The target was an ArnR1-like winged helix-turn-helix domain-containing protein from a Chloroflexota bacterium.

Target sequence: MNGRRSNIQIIAEILRLGEATKTGIMYRVNLSHSQLQKYLDFLVEKRLLELVHNSNASIYRTTSKGKALLRDIERLSALLGE

Starting binder: DDDDDEEEDDDDDDDDDNTDKRIAILLLIALELFFKRFEKNRDKFDDDEHREIPKTLEHIAFLLGDDNSDPRILRILRRIKRLARRADDD

The two are predicted to dock like this:
Amino acid sequence: MNGRRSNIQIIAEILRLGEATKTGIMYRVNLSHSQLQKYLDFLVEKRLLELVHNSNASIYRTTSKGKALLRDIERLSALLGE
Amino acid sequence: DDDDDEEEDDDDDDDDDNTDKRIAILLLIALELFFKRFEKNRDKFDDDEHREIPKTLEHIAFLLGDDNSDPRILRILRRIKRLARRADDD
């Protein structure tokens, strides 16, 4: 389906999940482990995602800032007719 | 052989220790290019779009580049802010 996604599209797909493990994100966004890790490191560093450790797993959860970025990306797509 | 100092080979030293900044830079450059396309096609957008698109683009740039002291990122942010101000003034 997606031949070539921009970095901003990939970020939006990750943020749109809301909450997921790394493996869950990898499958739903269709990225390799190494590609995904680069995006996750960036998103956590910018506080767009937060990493929540529970006793059994590490969960990536979209922060309020991440939701604001997602809304802006989606608003821009709607304005341009995408 | 001995004017080797520059290219530096690129190092497997590979400067990836700043991967998060590299993604930020690539995203901000893409955003700047999008601003330029928007400005180049101004007559294709209505009044609401002329008002809202620059604001949205500037807010995206802020969210991606805030709290950063990297000079490359700061320079791109300044260019984006300048583009957003010109779009708003016109």

Nothing here was measured in a lab, and all structures and binding effects are computational predictions.

The first trial, D20H/L27Y/I53Y/H59N, gave a far weaker predicted binder than the start. It could not be placed confidently on the target. Originally, binder L27 had nestled against target N7, I8, I11 and F42, and I53 against target L76 and L79, while D20 lay by target E45 and H59 hydrogen-bonded to target D72. Tyrosines may have crowded the greasy patches, but no edit could be singled out.

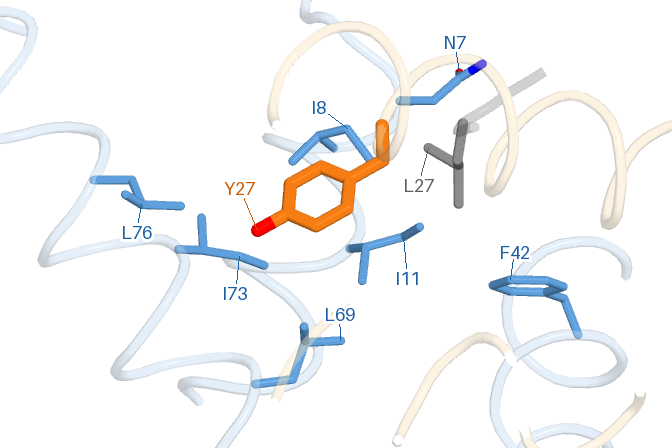
L27Y among target residues including I8, I11 and F42, with the old side chain gray, the new one orange and the target blue. In every panel, a dashed line is a polar contact in that particular model; the description keeps to bonds found in a majority of the models.

With L31V, predicted binding improved, and this variant became the current lead. Neither side chain at this position in the binder's first helix touched the target consistently. Elsewhere, binder D66 gained a salt bridge to target K46 and binder F34 left target L76. The contacts offered no clear explanation.

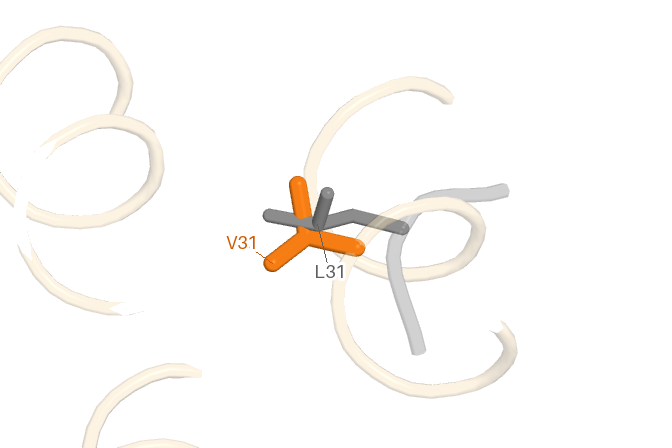
L31V, with no target residue near enough to draw.

H59A badly underperformed the current lead in the predictions. The histidine, on the binder's second helix, had hydrogen-bonded to target D72, which alanine only grazed. A methyl group offers a carboxylate no hydrogen bond, so losing that polar partner was the likely cost.

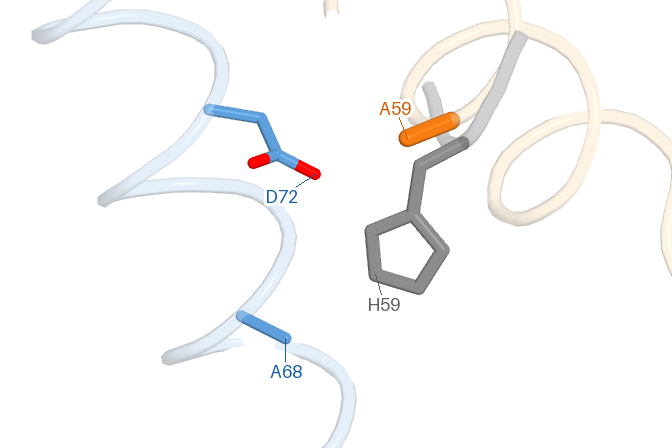
H59A beside target A68 and D72.

L64M was probably a worse binder, going by the model. Near the end of the second helix, leucine had rested against target F42, whereas methionine merely brushed target K46. In this setting, the flexible chain seemed a poorer match for the aromatic ring.

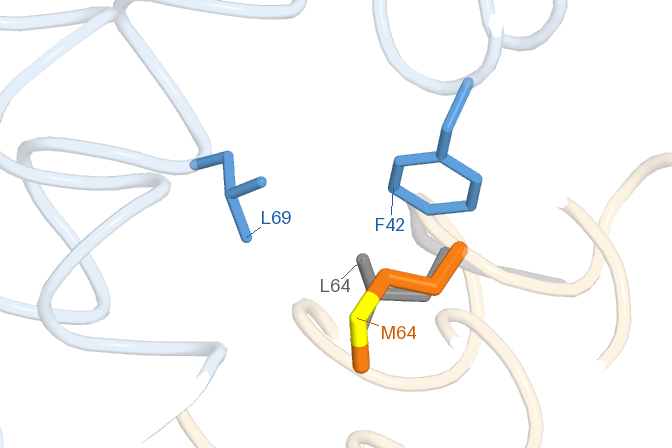
L64M near target F42 and L69.

The next trial, L64A/G65F, produced a weaker predicted binder than the current lead. Alanine gave up the packing on target F42 and made a backbone hydrogen bond to target K46, while the new phenylalanine found no lasting partner. Binder D66 lost its own backbone bond to that lysine. Extra packing by binder F34 and F45 apparently did not compensate.

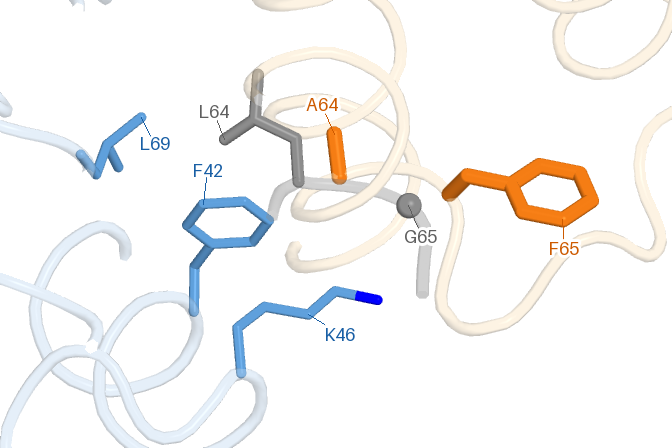
L64A/G65F with target F42, K46 and L69.

I23T left predicted binding about unchanged and was not kept. Isoleucine, on the first helix, had touched target K38, Y39 and F42, while the smaller, more polar threonine reached only F42. Binder D20 picked up contact with target E45. Keeping the F42 contact may have been enough to hold level.

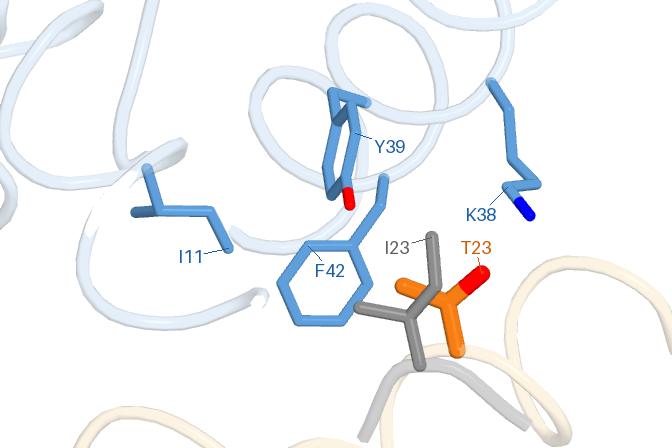
I23T facing target I11, K38, Y39 and F42.

I23L outperformed the current lead in the predictions and replaced it. Leucine kept target Y39 and F42 but traded K38 for N7. It is the same size as isoleucine and branches farther from the backbone, which probably suited both the helix and the shape of this aromatic patch.

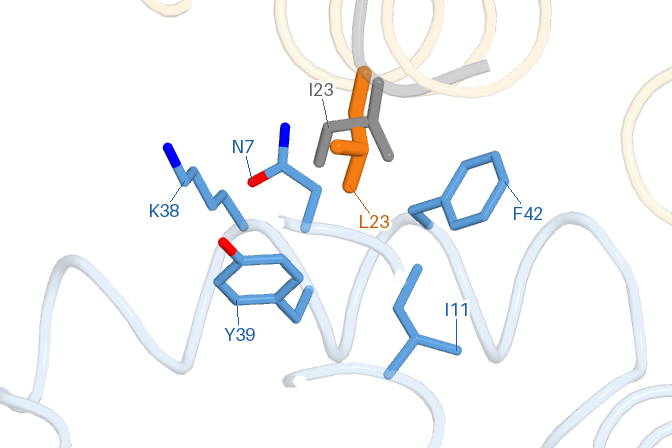
I23L among target N7, I11, K38, Y39 and F42.

H59A/L64M was probably a much worse binder, according to the model. Methionine retained target F42 this time and added a backbone hydrogen bond to target K46, but alanine again lost target D72. Binder E52 also lost its salt bridge to target R75. The large drop echoed H59A alone, pointing toward the missing D72 bond.

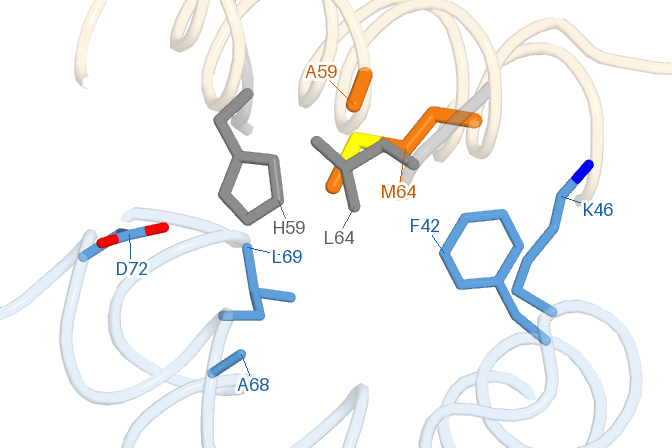
H59A/L64M with target residues including F42, K46 and D72.

L57P/L64M gave a far weaker predicted binder, with no reliable placement on the target. The two leucines had covered target L76 and F42, respectively. Proline lacks the backbone NH that a helix needs, so putting it midway along the second helix was a plausible cause, though it was never tried alone.

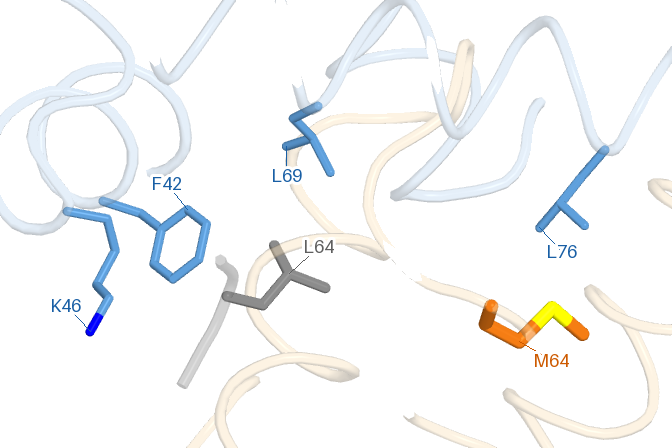
L64M near target F42, K46, L69 and L76, with the variant laid onto the earlier design's pose.

With D20N/A30Q, computed binding improved, and both edits entered the current lead. Binder D20 had sat near target D41, one negative charge beside another. Neutral asparagine settled against target F42 and E45, hydrogen-bonding to the backbone of the former and to the latter. Q30, like the alanine before it, only skimmed target I8, while binder R37 gained a salt bridge to target E82. Relief of charge repulsion was a reasonable explanation, although the edits were not separated.

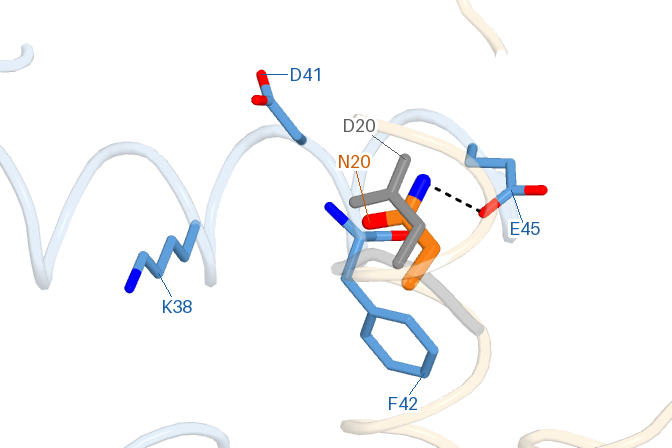
D20N beside target K38, D41, F42 and E45.

T19S/L26F/R37W/E49F roughly matched the current lead in the predictions and was set aside. Serine let go of target K38, and tryptophan lost arginine's salt bridge to target E82 and hydrogen bond to the target L80 backbone. F26 made fuller contact with target N7, and F49 lay on target L79 as glutamate had. Either gains offset losses or these outlying contacts mattered little.

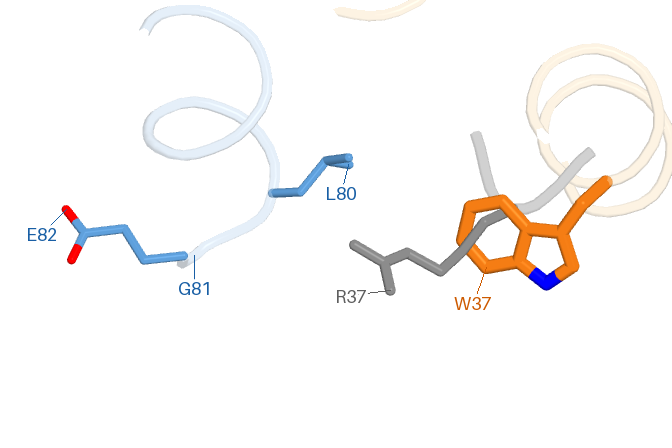
R37W near target L80, G81 and E82.

F34M/I60M was probably a better binder by the model's estimate, and it became the current lead. Binder M60 kept isoleucine's contacts with target L69, D72 and I73 and extended to L76. M34 only lightly touched the target, where phenylalanine had leaned on L76, L80 and E82. The longer chain at 60 may have filled this largely hydrophobic surface better, but credit belonged to the pair.

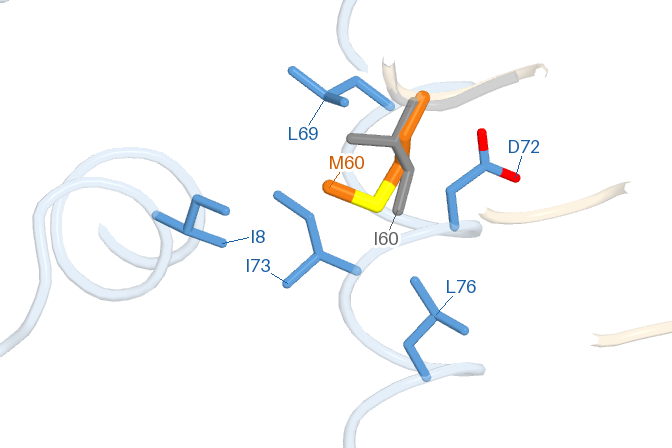
I60M among target I8, L69, D72, I73 and L76.

D13E/A24F/F45W/D67N produced a far weaker predicted binder. The edits at loop positions 13 and 67 stayed clear of the target. Binder F24 added target K46 to its F42 contact, and W45 added target L79 to L80. Meanwhile, binder E49 lost target L79 and binder D66 lost its salt bridge to K46. The larger rings may have disturbed their neighbors, though the contacts did not clearly account for so large a drop.

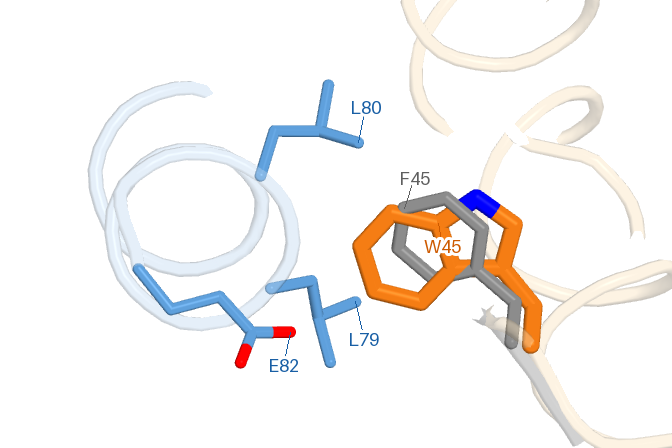
F45W beside target L79, L80 and E82.

With D1S/A24L/L64M/D66E, predicted binding improved, and all four edits were carried forward. Binder S1 stayed off the interface, and L24 met target F42 as alanine had. M64 left F42, kept target L69 and made a backbone hydrogen bond to target K46. E66 retained the salt bridge to target K65 but gave up aspartate's links to K46.

L64M had hurt on its own, so its effect seemed to depend on its surroundings. Perhaps the larger L24 covered F42 well enough to free position 64, but no trial isolated that.

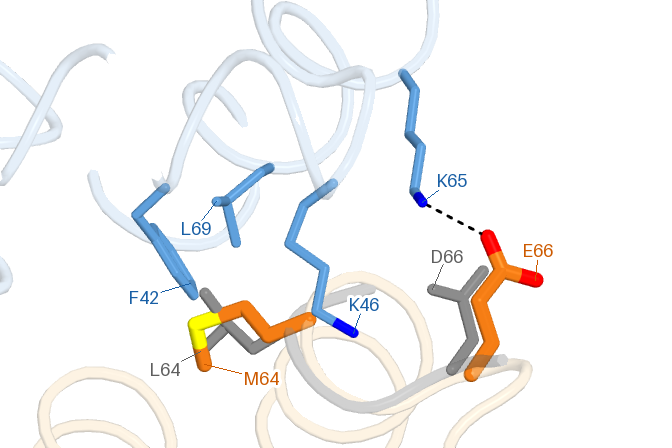
L64M/D66E with target F42, K46, K65 and L69.

E6D/Q30L/E49G/H59Q about matched the current lead in the predictions and was not adopted. Binder position 6 remained away from the target. Leucine kept target I8 but lost glutamine's hydrogen bond to target S6, and glycine lost target L79. Binder Q59 preserved the hydrogen bond to target D72, suggesting that a suitable donor mattered more than the histidine ring itself.

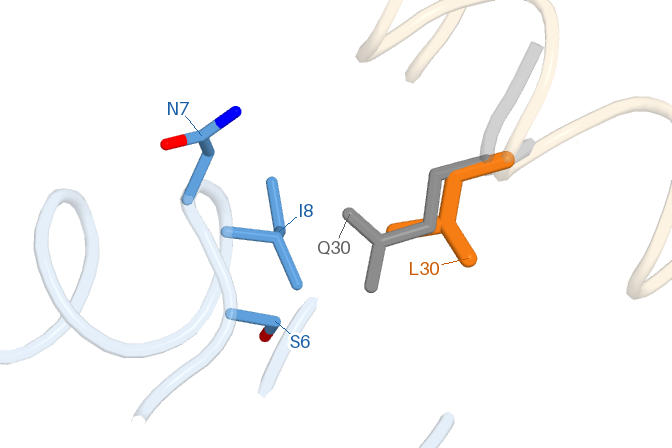
Q30L near target S6, N7 and I8.

Q30I/H59Y/L63Y/M64D was probably a much worse binder, and the model found no dependable position for it. Binder Q30 and H59 had hydrogen-bonded to target S6 and D72, L63 had lain against target K65, A68 and L69, and M64 had also covered L69. Two bulky rings and a charge beside that leucine could have spoiled the fit, but the blame could not be divided.

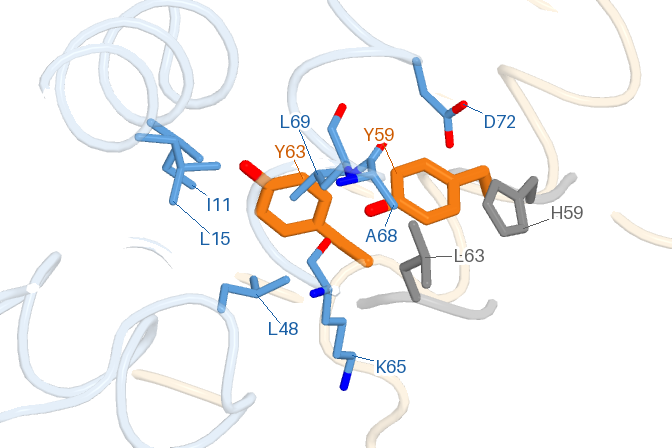
L63Y and H59Y near target residues including K65, A68, L69 and D72, with the variant laid onto the earlier design's pose.

N20I gave a predicted binder comparable to the current lead, which stayed in place. Isoleucine lost asparagine's hydrogen bonds but packed against target D41, F42 and E45, and binder M64 regained F42. Those bonds thus looked replaceable, consistent with this acidic spot mainly favoring an uncharged neighbor.

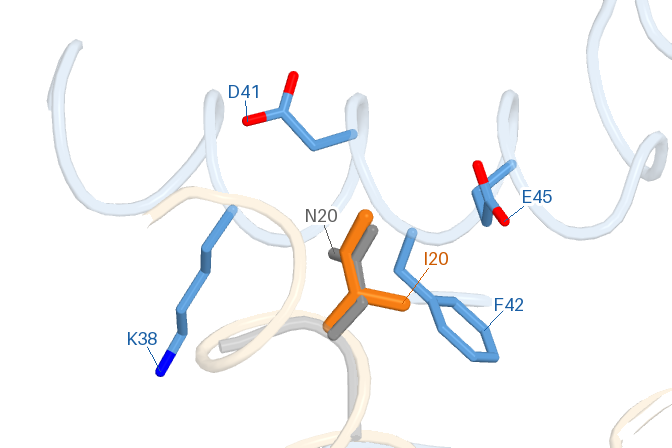
N20I beside target K38, D41, F42 and E45.

The best design overall carried D1S/D20N/I23L/A24L/A30Q/L31V/F34M/I60M/L64M/D66E. It was predicted to bind far better than the start, with a confidently modelled interface.

Final binder: SDDDDEEEDDDDDDDDDNTNKRLLILLLIQVELMFKRFEKNRDKFDDDEHREIPKTLEHMAFLMGEDNSDPRILRILRRIKRLARRADDD

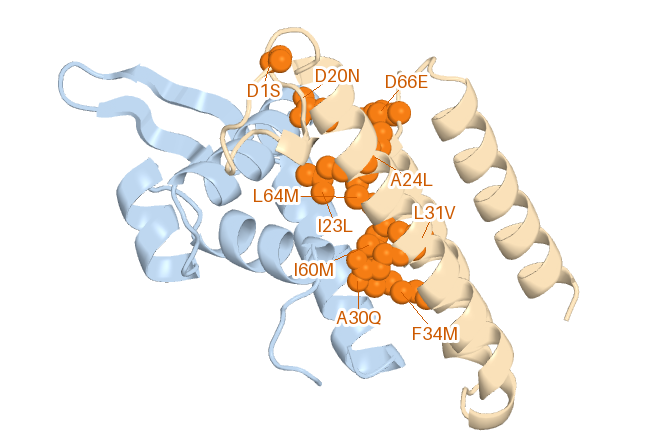
The whole final complex, with the target pale blue, the binder pale orange and the side chains that differ from the start as orange spheres.

Against this target, the predictions favor two intact helices carrying medium-sized aliphatic side chains. On the first, leucines at binder positions 23, 24 and 27 surround target F42 and between them reach N7, I8, I11 and Y39, with the choice at 23 best supported. On the second, I53, L57, M60 and L63 cover target L69, I73, L76 and L79. Position 64 depends on context: methionine did worse than leucine as a lone edit, yet belongs to the best design.

Among polar contacts, the predictions most clearly favor a hydrogen-bond donor at binder 59 for target D72, either histidine or apparently glutamine. They also lean toward an uncharged residue at 20, beside target D41 and E45. An acidic residue at 66 pairs with target K65, while the contacts with target S6 and E82 appear more negotiable.

The clearest thing to avoid is alanine at 59. Proline within the second helix, a charge at 64 and large aromatics at 24, 27, 53 or 63 also look risky, though each appeared only alongside other edits. Touching more of the target did not by itself improve predicted binding.